Designing a minibinder for a Paracoccus anti-sigma factor antagonist

The target is an anti-sigma factor antagonist from Paracoccus: MQLTLLLQPDGLTIRVDEKRLDAAIATAFKDRVRGLIARGGPHVTLDLGGVEFMDSSGLGAVIAIYKAMPPGRQLTLTGLTPNVERVFQLTRMHTVLTIRKTGDAPEPPGDPDPGQKRPEE

The starting design is an 85-residue minibinder: GEIKLSYEEYGEILYNKENYEFIKQWPLFEKAAIFLFIFKNRKTGRYIIVRDTSKGYYLVFETDSEKEAKEMFKKFVKKYKKENQ

Co-folded model of the target and the binder:
């Protein structure tokens, strides 16, 4: 499965170069990204802009990555296509995960966002 | 009794809001290796139950009755909870 890595001084962007994030690649994707988290600094971004199809296995992999983030490390999703956004909405994962909206320019790492929080209760 | 769907057929149901009205889903994010949905087919007026698993996508029930769909949904939820312990 294909990923593109952009290593930055204070963060890591991981772009998923697969049209389908599904059961065929979900385990390999999860395992690769979890191995990369230690190298990514305080900000890890998953760029899903190339992903046109996501199923329960694909979402499960994203959730596993989110749960693997140590405290003080931040995971942001970006570039969600309409189909992938639909999956997040139907499952209410948009209330759990930090998602940068479609059309927004990427911000430099370190931009203060007082509204960005992990789900608590 | 289940009908296996291609990813294209499943995607049509999941993503095409003009043809399929979302009614209900299970589970929330915690164990997202399985989704179960109720959709209403807007063209036929029928309710379908669709299961999304690591092994594939399946149409598991179809009915004219929203009440029956919700009753069967509860039964499937109980069944799949036991299978995913």

The site joins a target loop carrying F53, M54 and D55 to helical surfaces that include S56, L59, I63, R86, L90 and T91. The binder's first helix lies against target F53 and R86, while its strands cover D55, S56 and the nearby hydrophobic side chains. Every structure and binding outcome described here is computed rather than measured. Each variant is made from the current lead, initially the starting design, and all substitutions are in the binder.

1. What happens with L to Y at position 14 and S to R at position 54? Prediction: the variant is a far poorer predicted binder. Binder L14 rests on target L90 and makes a backbone hydrogen bond to R86, while binder S54 only grazes target A23 and S57. The variant cannot be placed reliably on the target. Either larger side chain might crowd the interface.

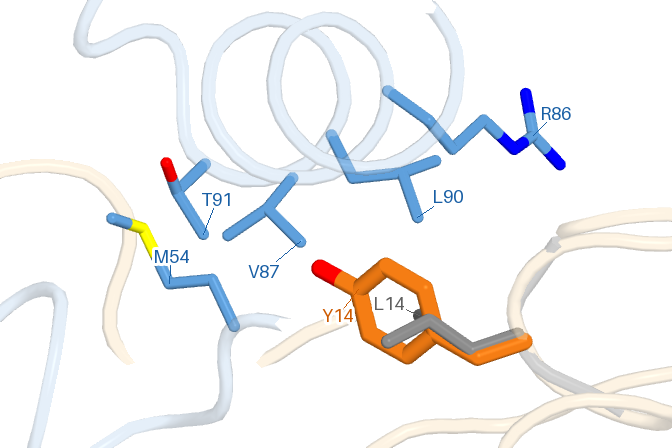
L to Y at position 14, overlaid on the earlier pose, with the old side chain gray, the new one orange and target residues including R86 and L90 blue. Here and below, any dashes link polar atoms that lie close in one sampled model; the text follows the consensus of the predictions, so the two can differ.

2. What about D to Q at position 52 with Y to K at position 57? Prediction: the pair is expected to hurt greatly. Binder D52 hydrogen-bonds to the side chain and backbone of target S56, and binder Y57 lies against target F53 and hydrogen-bonds to D55. No dependable pose emerges, possibly because this polar network is disturbed in two places.

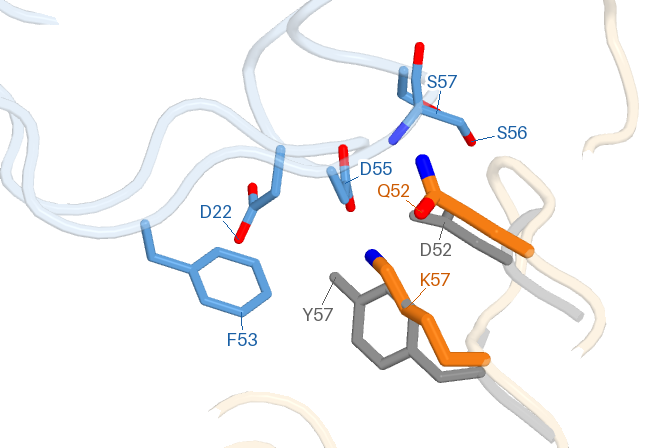
D to Q at position 52 and Y to K at position 57, overlaid on the earlier pose near target F53, D55 and S56.

3. How does E to D at position 30 fare? Prediction: it gives a better predicted binder, which becomes the current lead. This loop residue keeps its negative charge and shortens by one carbon. Neither version contacts the target consistently, so the contacts do not explain the gain.

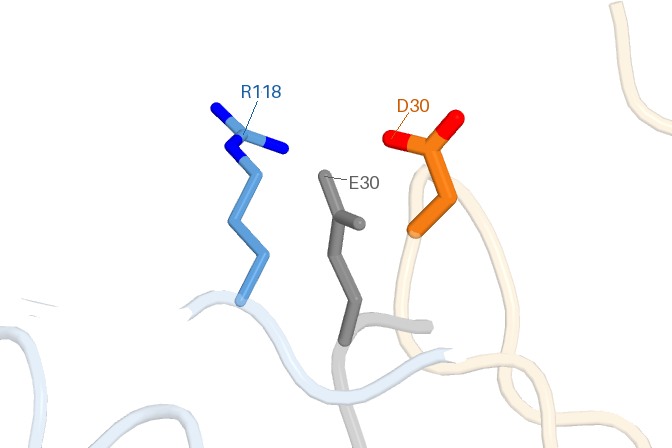
E to D at position 30, with the old binder overlaid on the new pose and target R118 drawn.

4. What does Y to R at position 7 do? Prediction: it is predicted to be harmless, without improving on the current lead, which keeps tyrosine. Both side chains lie against target R20 and F53. Arginine's flat end may stand in for the ring, even though it brings a positive charge close to that of R20.

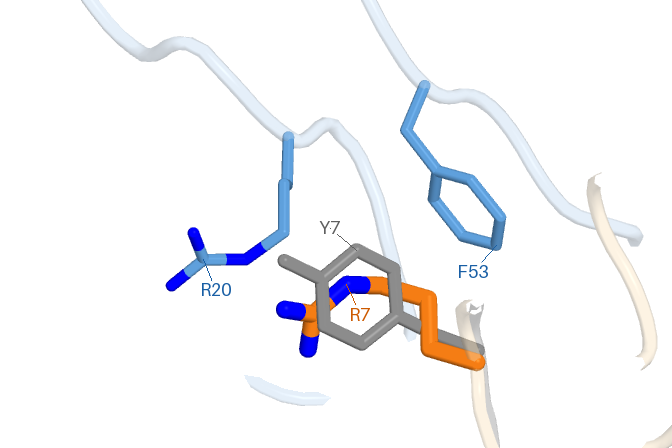
Y to R at position 7, beside target R20 and F53.

5. What follows from G to K at position 11 and Y to P at position 57? Prediction: this variant is predicted to bind much worse. Lysine, like glycine, only brushes target F53, while proline loses the tyrosine's contacts with F53 and D55. The pose shifts, binder Y15 loses its hydrogen bond to the target M54 backbone, and binder D52 stops packing against target D55. Proline may distort its strand, though the lysine could also contribute.

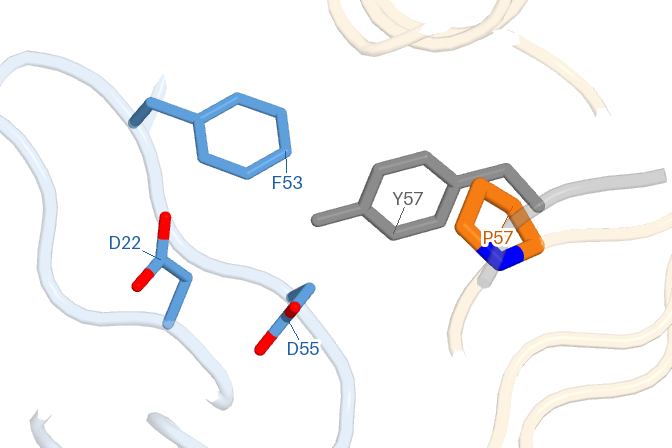
Y to P at position 57, with target D22, F53 and D55.

6. What if Y to R at position 7 comes with Q to R at position 25? Prediction: the variant is predicted to bind about as well, and the current lead stands. Binder R7 again meets target R20 and F53. Where binder Q25 skims target L90 and R92, arginine settles against T91 and R92. Repulsion from R92 may offset that added contact.

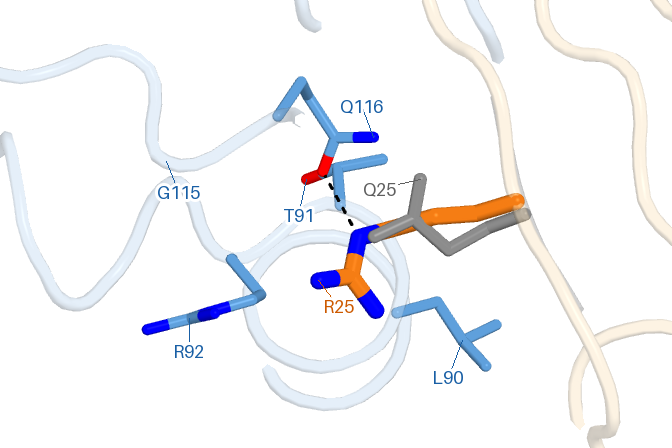
Q to R at position 25, near target L90, T91 and R92.

7. How do Y to E at position 15 and F to N at position 37 perform? Prediction: together they are predicted to be very harmful. Binder Y15 touches target F53, N83, R86 and V87 and hydrogen-bonds to the M54 backbone, while binder F37 covers target L90. The variant has no trustworthy pose. Smaller polar groups probably cannot replace this aromatic packing, but their separate effects are unknown.

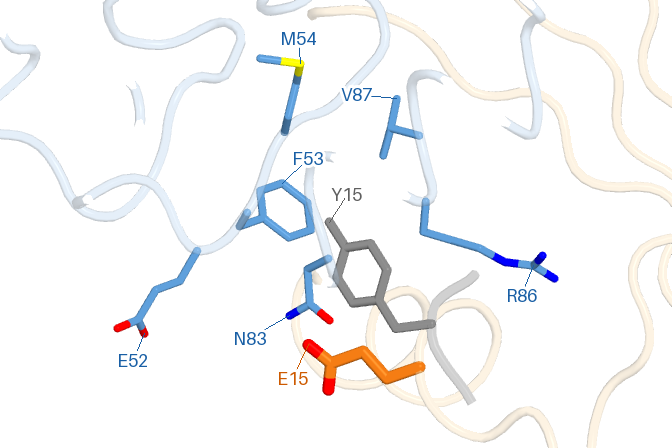
Y to E at position 15, overlaid on the earlier pose among target F53, M54, N83, R86 and V87.

8. What comes of Q to R at position 25 with T to N at position 53? Prediction: the pair is expected to help, and both join D30 in the current lead. In place of glutamine's glancing contact, binder R25 lies along target L90, T91 and R92 and hydrogen-bonds to the L90 backbone, despite R92's like charge. Binder position 53 stays at the fringe of target S56 and S57. The new hydrogen bond is a plausible cause, but neither substitution is tested alone.

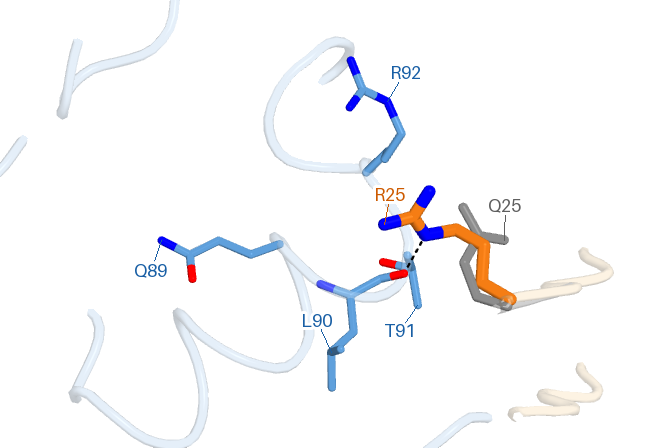
Q to R at position 25, with target Q89, L90, T91 and R92.

9. What is the effect of F to D at position 29 and D to R at position 52? Prediction: the result is a much poorer predicted binder. Binder F29 covers target L59, G60, I63 and M93, a nonpolar patch ill suited to a charge. At binder position 52, a long positive side chain replaces the partner of target S56. Either change could explain why no reliable pose is found.

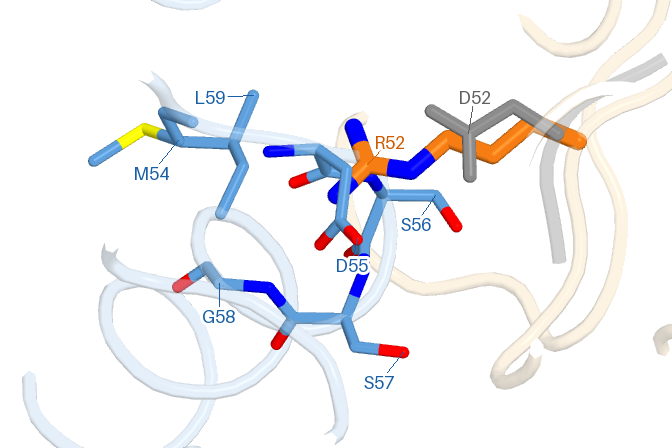
D to R at position 52, overlaid on the earlier pose near target D55, S56 and S57.

10. How does D to N at position 52 fare alone? Prediction: it is expected to hurt badly. Asparagine keeps the size of binder D52 and removes a negative charge beside target D55, yet the binder's placement becomes uncertain. The hydrogen bonds to target S56 may need a carboxylate, which has two accepting oxygens where an amide has one.

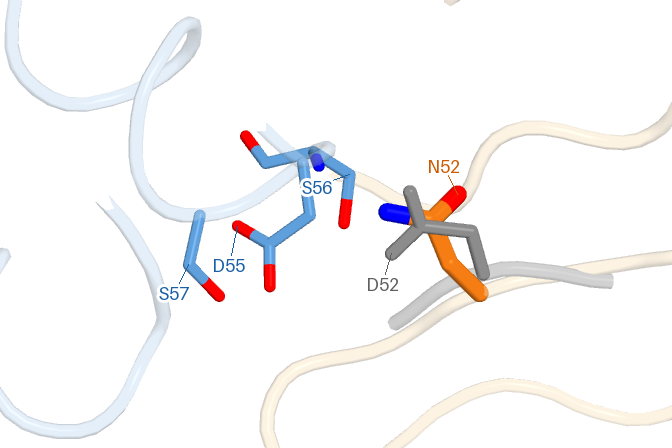
D to N at position 52, overlaid on the earlier pose beside target D55, S56 and S57.

11. And D to L at position 52? Prediction: this variant is predicted to bind far worse. Leucine branches much as aspartate does, but its side chain cannot hydrogen-bond to target S56, and no convincing pose results. Shape alone appears insufficient here.

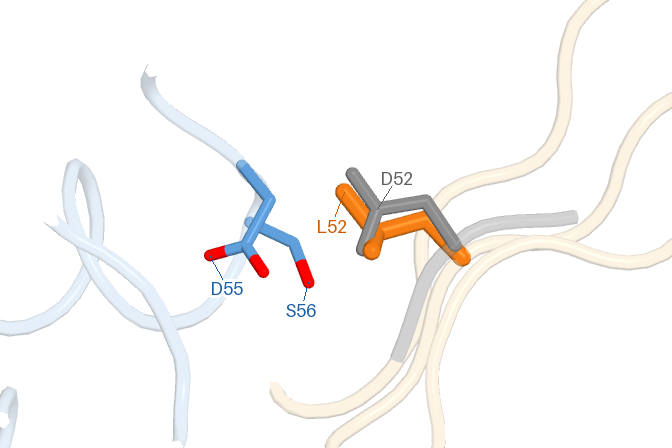
D to L at position 52, overlaid on the earlier pose with target D55 and S56.

12. What happens with Y to L at position 7? Prediction: it is predicted to be very harmful. Binder Y7 lies against target R20 and F53, whereas the leucine variant cannot be placed with confidence. Since arginine is tolerated, the position may need reach and a flat end, both of which leucine lacks.

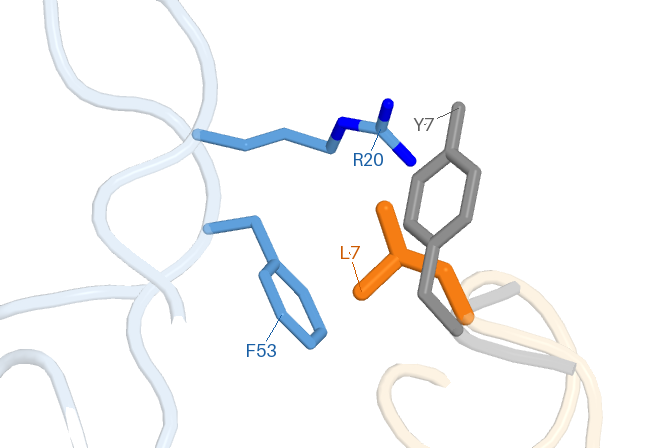
Y to L at position 7, overlaid on the earlier pose beside target R20 and F53.

13. What about Y to L at position 10 with A to L at position 33? Prediction: this is a far poorer predicted binder. Binder Y10 leans on target F53, and binder A33 sits against target S56, making a backbone hydrogen bond to it. The variant's pose is unresolved. Losing the ring, crowding the close approach to S56, or both could be responsible.

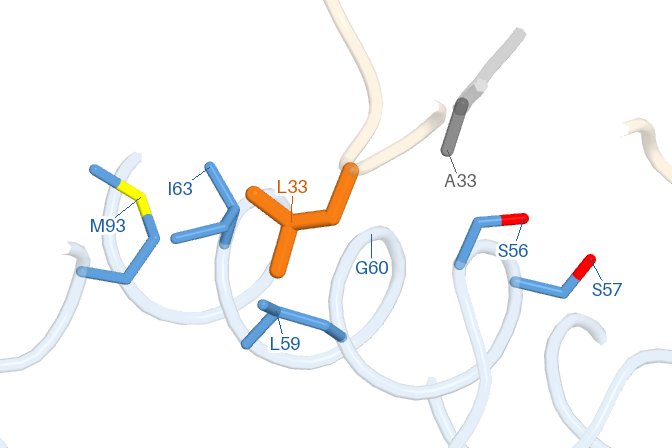
A to L at position 33, overlaid on the earlier pose near target S56, L59 and G60.

14. How do F to N at position 29 and A to V at position 33 perform? Prediction: they are expected to hurt severely. Asparagine removes the ring covering target L59, G60, I63 and M93, and valine adds a branch where alanine meets target S56. No dependable pose remains, and lost packing cannot be separated from possible crowding.

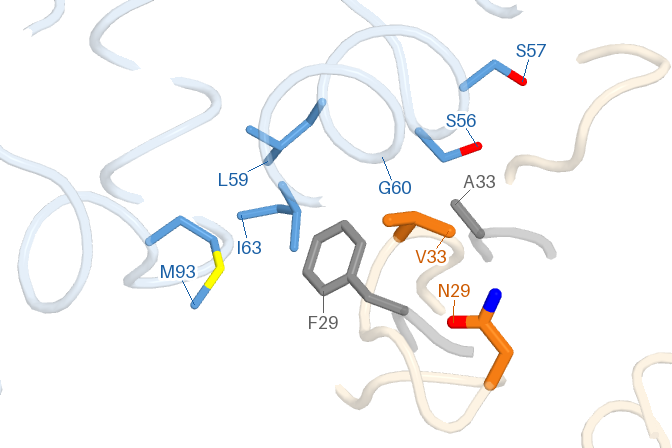
F to N at position 29 and A to V at position 33, overlaid on the earlier pose near target S56, L59, I63 and M93.

15. What does R to W at position 25 do? Prediction: the variant is predicted to bind much worse. Tryptophan touches target T91 but loses arginine's packing against L90 and R92 and its hydrogen bond to the L90 backbone. Binder P27, F29 and F35 also lose contact with target T91, M93 and D55, respectively, although binder Y15 gains target V87. The rigid, bulky ring may unsettle its neighbors.

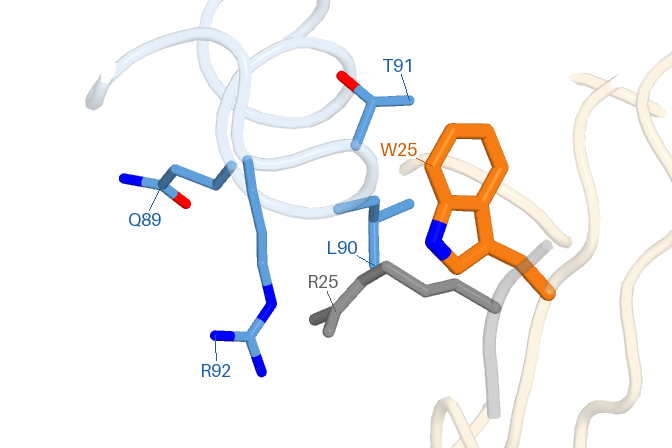
R to W at position 25, with target L90, T91 and R92.

16. What follows from D to Q at position 52 alone? Prediction: it is predicted to be highly harmful. Even with binder Y57 intact, the variant finds no reliable pose. Glutamine is polar but longer than aspartate and uncharged, which fits the inference that target S56 favors a short carboxylate.

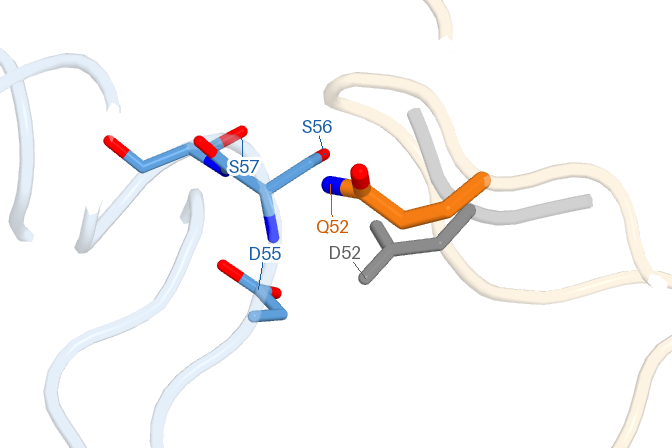
D to Q at position 52, overlaid on the earlier pose near target D55, S56 and S57.

17. How does S to D at position 54 fare? Prediction: it is expected to make little difference, and the current lead keeps serine. Both residues only skim target A23, S56 and S57. This loop position probably leaves a small charged group exposed to water.

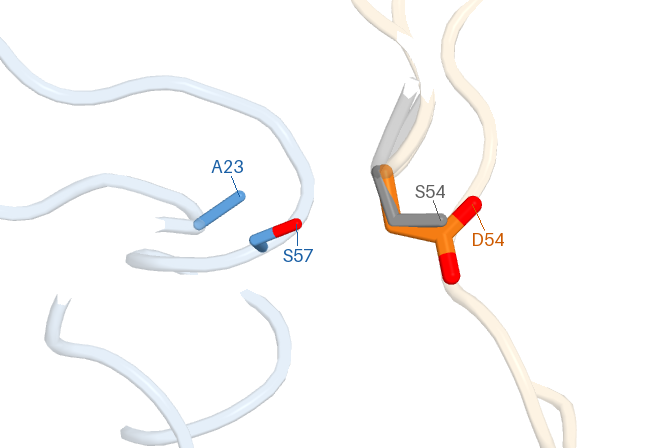
S to D at position 54, beside target A23 and S57.

18. What is the effect of F to R at position 22? Prediction: it gives a poorer predicted binder. Both side chains rest on target L90. Elsewhere, binder Y15 gains contact with target V87, and binder K17 no longer holds its charge near target R86. Those changes look favorable, so the cost may lie in covering a leucine with a charged side chain instead of a hydrophobic ring.

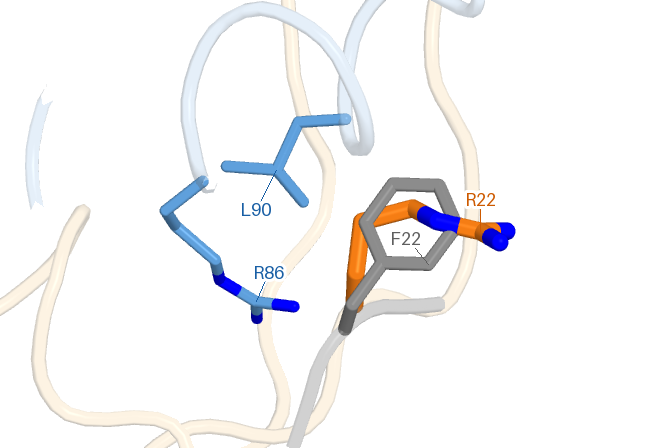
F to R at position 22, with target R86 and L90.

19. What happens with G to E at position 11? Prediction: it is expected to hurt. Glutamate presses against target F53, which glycine only brushes, and binder Y15 gains target V87. Added contact need not help: a charged side chain may be costly to fit beside this aromatic ring.

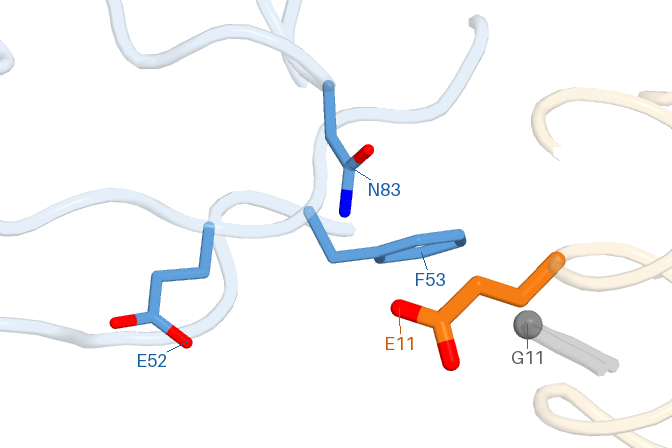
G to E at position 11, near target E52, F53 and N83.

The best design is variant 8, a better predicted binder than the start, with a confidently modelled interface. It carries E to D at position 30, Q to R at position 25 and T to N at position 53: GEIKLSYEEYGEILYNKENYEFIKRWPLFDKAAIFLFIFKNRKTGRYIIVRDNSKGYYLVFETDSEKEAKEMFKKFVKKYKKENQ

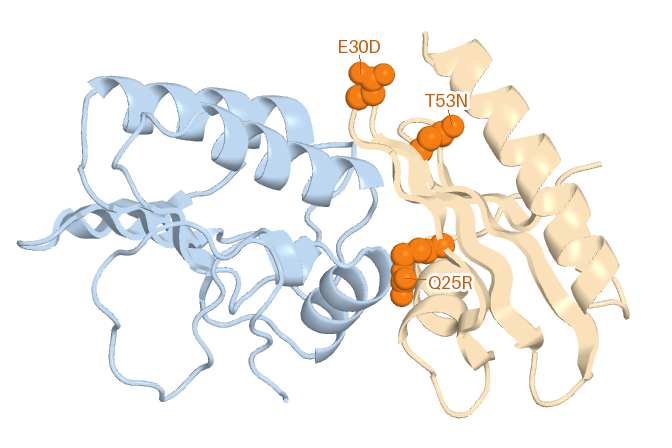
The final complex, with the target pale blue, the binder pale orange and side chains that differ from the start as orange spheres.

The predictions favor a precise polar contact flanked by aromatic packing. The clearest preference is for aspartate at binder position 52, hydrogen-bonding to target S56. Despite the nearby charge of target D55, asparagine, glutamine and leucine are each predicted to bind far worse.

Around target F53, the favored binder has Y7, Y10, Y15 and Y57, with glycine at position 11. Position 7 accepts arginine but not leucine. Binder L14, F22, F37 and F39 cover target L90, binder F29 covers the patch around target I63, and binder A33 and F35 sit against target S56. Of these hydrophobic residues, only F22 is tested alone, so support for the rest comes from paired substitutions or modelled contacts.

The predictions also favor binder R25, which reaches the target L90 backbone, together with binder N53, and they favor binder D30 for reasons the contacts do not reveal. They argue against tryptophan at position 25, glutamate at position 11 and arginine at position 22. Less certainly, they discourage enlarging binder A33 or trading the interface rings for small or polar side chains.